The surface this antibody Fv covers on acyl carrier protein from Bacillota is mostly helical, with a hydrophobic patch bordered by acidic side chains and lysines.

Target: MLAKLKEIIASIMKIDVSGITEASRLKEDLKADSLDKINMLMALEEAYDIEMDEDEALAFKTVGDVVEYLAKEL

Starting antibody: VH: EVKLVESGGGLVQPGGSLKLSCATSGFTFSEYSMYWVRQNSEKRLEWVAFIYYNGKLKFYADIVKGRFTISRDNAKNTLYLQMSRLKSEDTAMYYCTRAVNKRELLENPDAEPDDWGQGTLVTVSA VL: DIQMTQTTSSLSASLGDRVTISCRASQDISDLLNWYQQKPDGTVKLLIFYADKLVSGVPSRFSGSGSGTDYSLTISNLEQEDIATYFCQQDFSFPLTFGGGTKLEIL

The two are predicted to dock like this:
């Protein structure tokens, strides 16, 4: 789960997957702007075949928040 | 050579409707998310709406929510803004713009963001 | 909503001068800040993104700085073509918001 998530994030953010941890903050550490967060949301929905509420997804602060959400939905 | 050409503006009475178009060329339109942004007579810029590249996700500024609808026709390379229940505060120059991945700007020296076009003027007046 | 404030609405300077345009956000925006230039003919261009990264092809006399809530655009060695209005814009969260603009005039 975490490894697949890191690869998706690394691909969208165009960064090395090794720089991503659960503590990584999406905006402050990864510099994910508003478009980046939307691209992550849509990529996660497609990769995991889920439907996320936009407000919930846009509220995630860290990679760990996303991991926790996905663990509950899967 | 990326081109974005807005049209469909005009003079309309309060409560009226208007549909704006943005014809695009010079890039693969279906791969890019798009915005509408407006500039009022005081020169203030205000984001209006966003649409994801495949049209499945849309966001609106609160002040236009419920009155404006953003849409796209990827087969015609055209972005739209349907405006209803227009108010005097909607008077502005309306620009369409392509959402550009900032990561690509860093990594590719040939990746340049578009200039915003000339816009299309909407005037809401009694 | 994140309010972006440019306290100077108009600025006059001479050719060759160095000017600095300030922008303040109502909260920390983590360097997710853009600077746009609007020429008198209405054309708008992105100059700087991530607070300090210059768009390819923009003259090196333009630079951005700042962090947290306080950001600046500096133009060194002013040229006639720099006559424009400059807007900061936060890209931290929706709704995307712009500063009120700073109009630069050459004396």
């Amino acid at each position: 789960m975490l490894a697949k998530l890191k690869e998706i994030i690394a691909s969208i953010m165009k960064i090395d997957v090794s720089g991503i941890t659960e503590a990584s903050r999406l905006k402050e550490d990864l510099k994910a702007d508003s478009l980046d967060k939307i691209n992550m949301l849509m990529a996660l929905e497609e990769a995991y075949d889920i439907e996320m509420d936009e407000d919930e997804a846009l509220a995630f602060k860290t990679v760990g928040d996303v991991v926790e959400y996905l663990a509950k939905e899967l | 050579e990326v081109k974005l050409v807005e049209s469909g503006g005009g003079l309309v009475q309060p409560g009226g409707s208007l549909k704006l178009s943005c014809a695009t060329s010079g890039f693969t339109f279906s791969e890019y998310s798009m915005y509408w942004v407006r500039q009022n007579s005081e020169k203030r810029l205000e984001w209006v709406a966003f649409i994801y590249y495949n049209g499945k996700l849309k966001f609106y500024a609160d002040i236009v929510k419920g009155r404006f609808t953003i849409s796209r026709d990827n087969a015609k390379n055209t972005l739209y803004l349907q405006m209803s229940r227009l108010k005097s505060e909607d008077t502005a120059m309306y620009y369409c713009t392509r959402a550009v991945n900032k990561r690509e700007l860093l990594e590719n020296p040939d990746a340049e963001p578009d200039d915003w076009g000339q816009g299309t003027l909407v005037t809401v007046s009694a | 909503d994140i309010q972006m404030t440019q306290t100077t609405s108009s600025l006059s300077a001479s050719l060759g001068d160095r000017v600095t345009i300030s922008c303040r956000a109502s909260q920390d925006i983590s360097d997710l800040l853009n600077w746009y230039q609007q020429k008198p003919d209405g054309t708008v261009k992105l100059l700087i993104f991530y607070a300090d990264k210059l768009v390819s092809g923009v003259p090196s006399r333009f630079s951005g700085s700042g962090s947290g809530t306080d950001y600046s655009l500096t133009i060194s060695n002013l040229e006639q073509e720099d006559i424009a209005t400059y807007f900061c814009q936060q890209d931290f969260s929706f709704p995307l918001t712009f500063g009120g603009g700073t109009k630069l005039e050459i004396l």

Every structure and binding effect here is computed, not measured. Numbering is sequential along each chain, and residues without a heavy-chain or light-chain label are the target's. Each mutant is compared with the parent sequence, the best design so far.

Should heavy-chain E104D with light-chain S30T be avoided, where the glutamate grazes Lys14 and the serine contacts Glu28 and Lys31? Not necessarily; the pair is predicted to be neutral. Threonine keeps Glu28, while the contacts these positions made with Lys14 and Lys31 lapse, apparently at little cost.

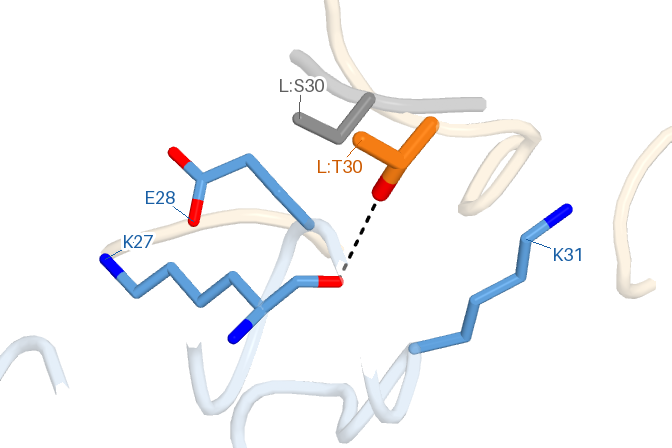
Light-chain S30T, old side chain gray and new orange, beside target Lys27, Glu28 and Lys31 in blue. Throughout, dashed lines are the polar contacts of just the one model drawn; a bond that most other predictions lack is treated as absent in the text.

What happens with heavy-chain Y52Q and A99T plus light-chain L96S? The tyrosine rests on Ile38 and Met42, the alanine meets Leu35, and the leucine brushes Ser34. Predicted binding deteriorates. Glutamine keeps only Met42 and threonine hardly reaches Leu35, suggesting poorer coverage of the hydrophobic patch.

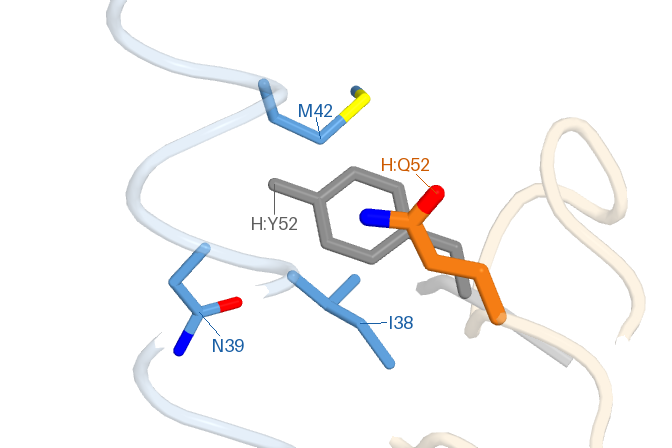
Heavy-chain Y52Q beside Ile38, Asn39 and Met42.

If heavy-chain E104D, E107L and D114E were made, replacing two glutamates near Lys14 and an aspartate without steady contact, would binding suffer? No, it is expected to hold steady. The new aspartate forms a salt bridge with Lys14, and leucine preserves the packing there.

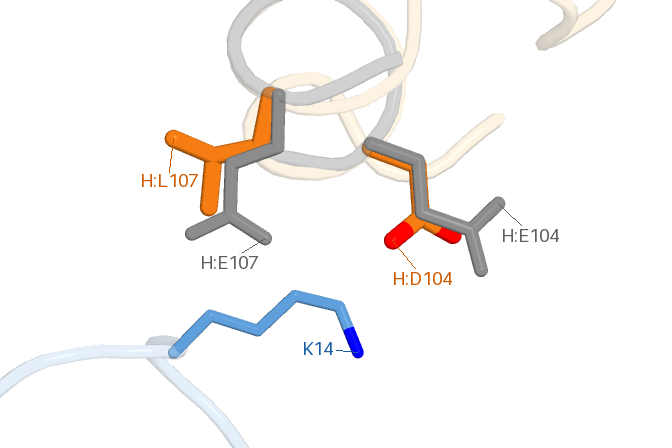
Heavy-chain E107L and E104D beside Lys14.

Is heavy-chain Y52Q with light-chain D91Y an improvement? The original tyrosine covers Ile38 and Met42, and the aspartate hydrogen-bonds to Ser34 beside Asp33. No, it is a large predicted regression, with no reliable binding arrangement. A bulky ring may crowd Ser34, compounding the loss of heavy-chain packing.

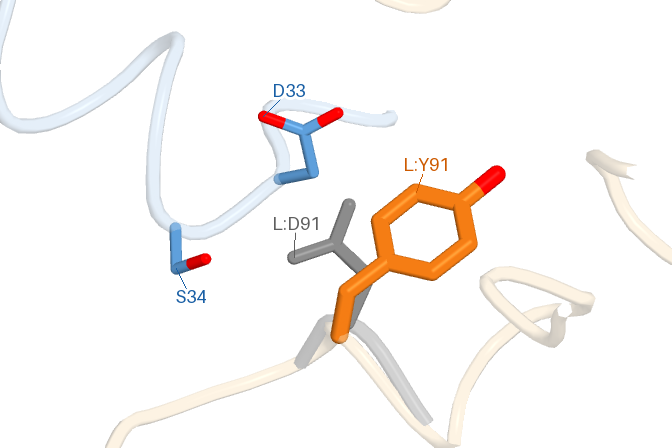
Light-chain D91Y beside Asp33 and Ser34.

Should heavy-chain F59K with light-chain F92Y be avoided? The first phenylalanine touches Ile38, Glu54 and Leu58, the second Lys27. Not necessarily; modelled binding is about level. Tyrosine retains Lys27, and lysine's salt bridge to Glu54 may offset the lost packing.

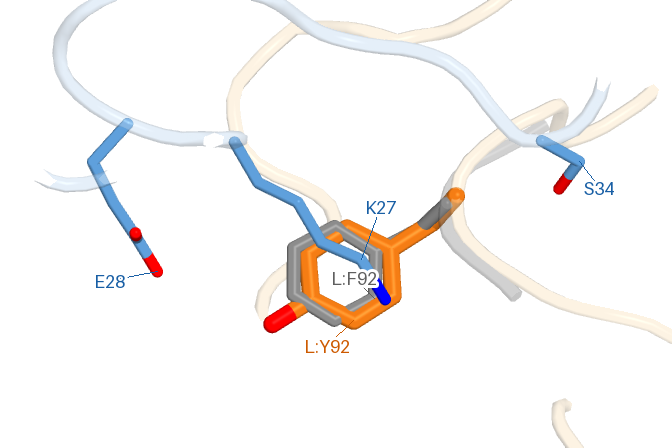
Light-chain F92Y beside Lys27, Glu28 and Ser34.

What happens with heavy-chain R103V and E104Y plus light-chain D91R? The original arginine pairs with Asp36 and hydrogen-bonds to the backbones of Met13, Leu30 and Lys31; the glutamate skims Lys14, and the aspartate meets Asp33 and Ser34. Predicted binding weakens. The new arginine pairs with Asp33, but tyrosine finds no partner and valine merely leans on Met13 and Lys14, so the lost polar bonds probably outweigh the gain.

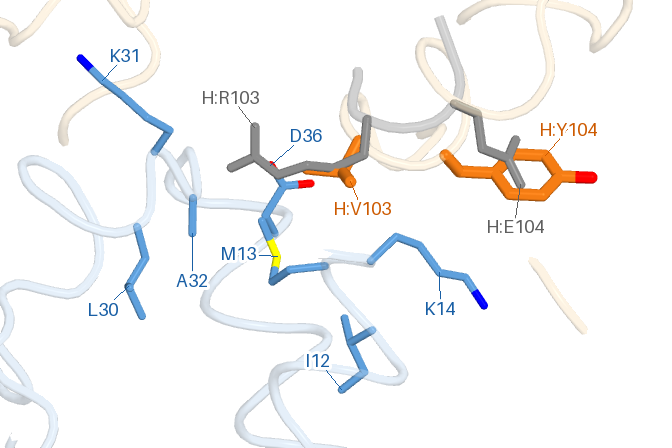
Heavy-chain R103V and E104Y beside Met13, Lys14 and Asp36.

Would binding suffer from light-chain Y50S and D91E, where the tyrosine brushes Lys31 and Asp36 and the aspartate bonds to Ser34? Yes, it is predicted to. Serine loses contact, while glutamate stays near the like-charged Asp33 without the side-chain bond to Ser34. Either loss could be responsible.

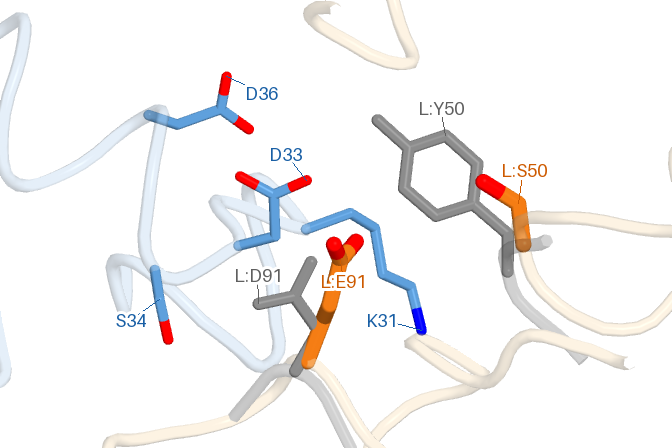
Light-chain D91E and Y50S beside Lys31, Asp33, Ser34 and Asp36.

Is heavy-chain R103E with light-chain L32E an improvement, where the arginine pairs with Asp36 and the leucine lies against Lys31 and Asp33? No, computed binding falls sharply, and no dependable complex emerges. The target's aspartates plausibly repel both glutamates.

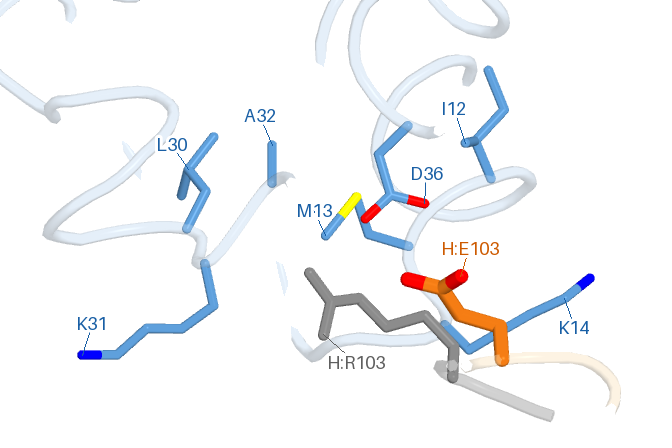
Heavy-chain R103E beside Met13, Leu30, Lys31 and Asp36.

Should heavy-chain L57Y with light-chain D91S be avoided? The leucine touches Ile38, Met42 and Glu54, and the aspartate Asp33 and Ser34. No, this mutant boosts predicted binding and becomes the parent sequence. Tyrosine adds packing against Leu41 and a hydrogen bond to Glu45, while serine keeps the backbone bonds to Ser34 and presumably relieves repulsion from Asp33. Nearby, heavy-chain Tyr52 bonds to Asn39 and heavy-chain Lys56 pairs with Glu45.

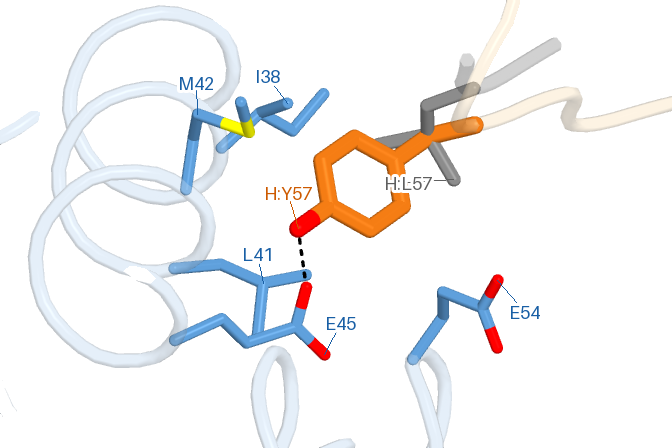
Heavy-chain L57Y beside Ile38, Leu41, Met42, Glu45 and Glu54.

What happens with heavy-chain Y52I, Y57F and E107P, whose original residues bond to Asn39, Glu45 and Lys14, respectively? Modelled binding deteriorates. Isoleucine and phenylalanine still cover Met42, but all three polar links vanish, suggesting that hydrophobic contact alone is no substitute.

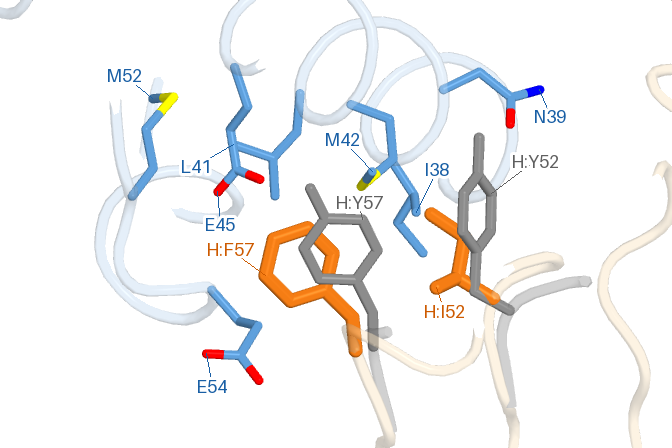
Heavy-chain Y57F and Y52I beside Asn39, Met42 and Glu45.

Would binding suffer from light-chain S91D, F92Y and F94L? The serine's backbone holds Ser34, the first ring meets Lys27 and Glu28, and the second Ser34, Ile38 and Leu58. No, the prediction holds steady. Backbone bonds to Ser34 and some packing disappear while tyrosine bonds to Glu28; the contacts do not fully explain this tolerance.

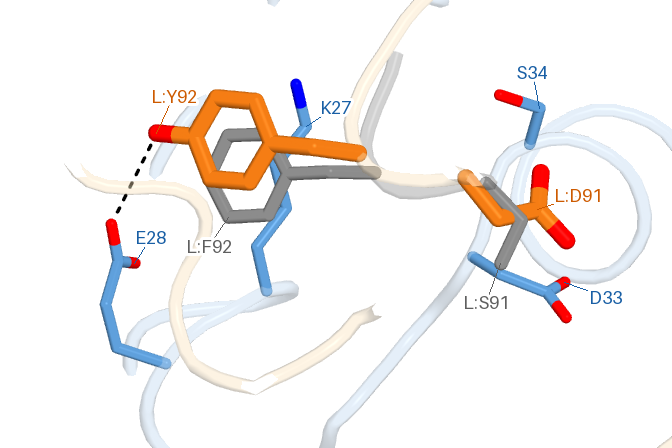
Light-chain F92Y and S91D beside Lys27, Glu28, Asp33 and Ser34.

Do heavy-chain F50G, Y52K and E107L represent an improvement? The two rings cover Leu35, Ile38, Asn39 and Met42, and the glutamate pairs with Lys14. No, the predicted regression is severe, and the antibody cannot be placed with confidence. Removing both rings probably strips the hydrophobic patch of its cover.

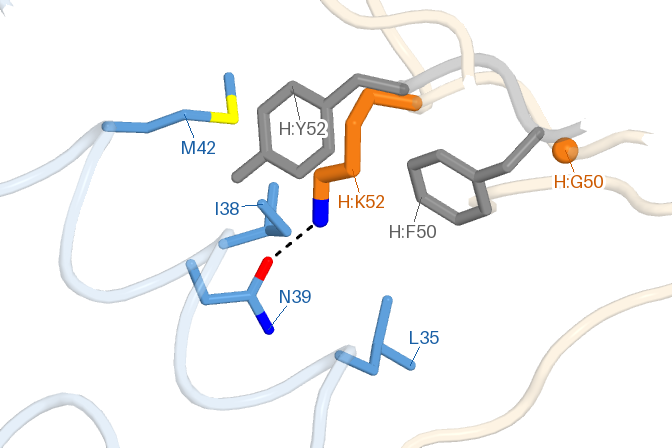
Heavy-chain Y52K and F50G beside Leu35, Ile38, Asn39 and Met42.

Should heavy-chain R103G with light-chain L96A be avoided, where the arginine bonds to Asp36, Leu30 and Lys31 and the leucine grazes Ser34? Yes, predicted binding drops. Glycine only skims Met13 and Lys14, and alanine has no lasting contact. Losing the arginine's network is the likelier cause.

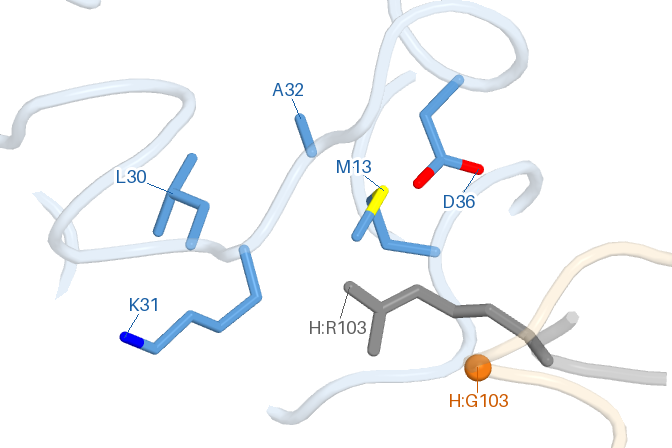
Heavy-chain R103G beside Met13, Leu30, Lys31 and Asp36.

What happens with heavy-chain S33A and light-chain F92W, where the serine brushes Leu35 and the phenylalanine lies against Lys27 and Glu28? Predicted binding improves, and both changes enter the parent sequence. Alanine remains marginal, while tryptophan keeps the old contacts and adds a backbone bond to Ser34. The larger ring may seat its loop better, though neither change is tested alone.

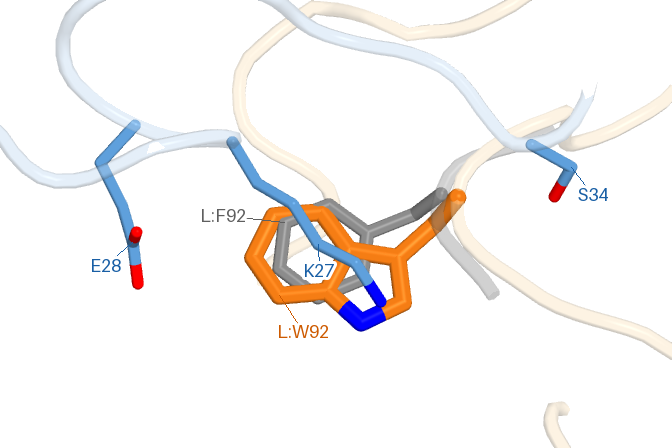
Light-chain F92W beside Lys27, Glu28 and Ser34.

Would binding suffer from heavy-chain E104D and light-chain W92Y, where the glutamate has no steady partner and the tryptophan meets Lys27, Glu28 and Ser34? No, it is expected to stay level. Aspartate pairs with Lys14 and tyrosine bonds to Glu28, exposed interactions that may add little in competition with water.

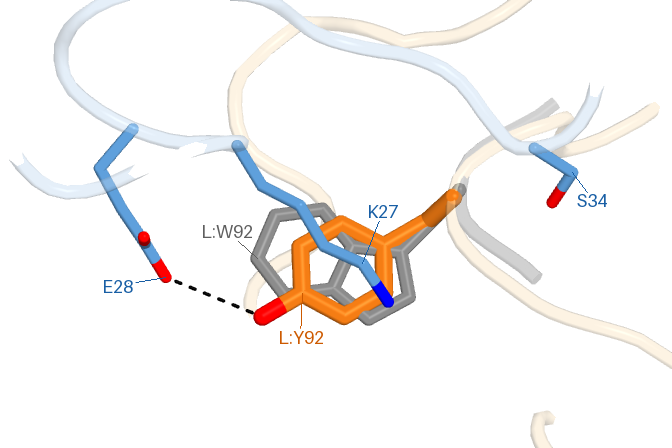
Light-chain W92Y beside Lys27, Glu28 and Ser34.

Are heavy-chain Y52L, Y53G and E107Q an improvement? The first tyrosine contacts Ile38, Asn39 and Met42, the second grazes Met42, and the glutamate touches Lys14. No, they are a predicted regression. Glutamine bonds to the Lys14 backbone, but leucine loses Asn39, and glycine, which makes no steady contact, may loosen the loop.

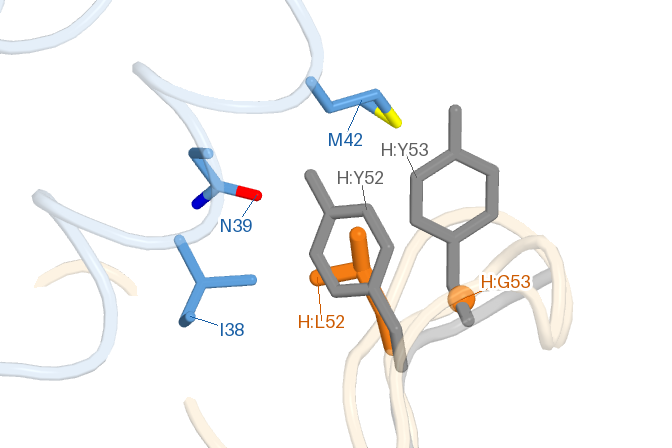
Heavy-chain Y52L and Y53G beside Ile38, Asn39 and Met42.

Should heavy-chain Y53K with light-chain W92Y be avoided, where the original tyrosine skims Met42 and the tryptophan meets Lys27, Glu28 and Ser34? Yes, computed binding drops. Lysine finds no partner, and the new tyrosine bonds to Glu28 but loses Ser34. Because the light-chain change is tolerated in an earlier mutant, suspicion falls on the lysine.

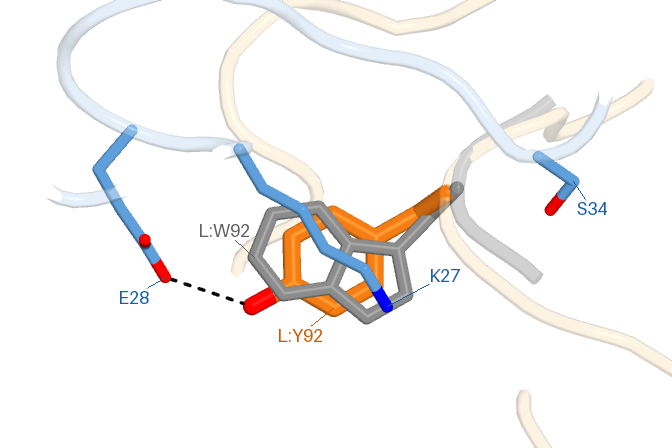
Light-chain W92Y beside Lys27, Glu28 and Ser34.

What happens with heavy-chain Y53H, K102M and A111G, where the tyrosine brushes Met42, the lysine grazes Asp33 and the alanine has no steady contact? Predicted binding improves, and all three changes are kept. Of the new residues only methionine reaches the target, faintly, at Asp33. Light-chain contacts shift around Lys27, but they offer no clear explanation for the gain.

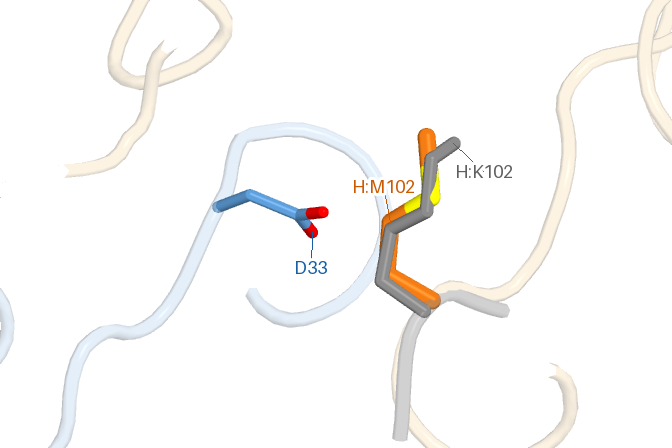
Heavy-chain K102M beside Asp33.

The best design overall is: VH: EVKLVESGGGLVQPGGSLKLSCATSGFTFSEYAMYWVRQNSEKRLEWVAFIYHNGKYKFYADIVKGRFTISRDNAKNTLYLQMSRLKSEDTAMYYCTRAVNMRELLENPDGEPDDWGQGTLVTVSA VL: DIQMTQTTSSLSASLGDRVTISCRASQDISDLLNWYQQKPDGTVKLLIFYADKLVSGVPSRFSGSGSGTDYSLTISNLEQEDIATYFCQQSWSFPLTFGGGTKLEIL

It carries heavy-chain S33A, Y53H, L57Y, K102M and A111G with light-chain D91S and F92W. Its interface is modelled with confidence, and it is predicted to bind far better than the starting antibody.

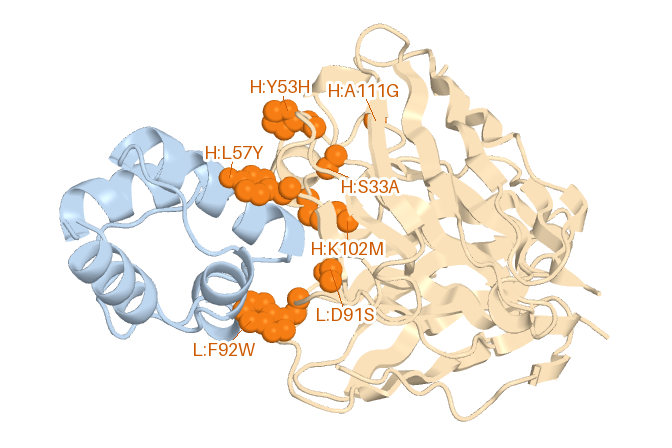
The final complex, with the target pale blue, the binder pale orange and changed side chains as orange spheres.

What does this target want from a binder? The predictions favor aromatic cover over Leu35, Ile38 and Met42 from heavy-chain Phe50, Tyr52 and Tyr57, with the tyrosines also hydrogen-bonding to Asn39 and Glu45. They favor heavy-chain Arg103, which joins Asp36 and the neighboring backbone. They also favor a small, neutral residue at light-chain position 91, whose backbone holds Ser34, and a large aromatic at light-chain position 92 against Lys27.

Side chains facing Lys14 appear more forgiving. Although the changes always come in combination, the predictions argue against removing the central rings, replacing heavy-chain Arg103, putting long or bulky residues at light-chain position 91, or adding glutamates beside Asp33 and Asp36.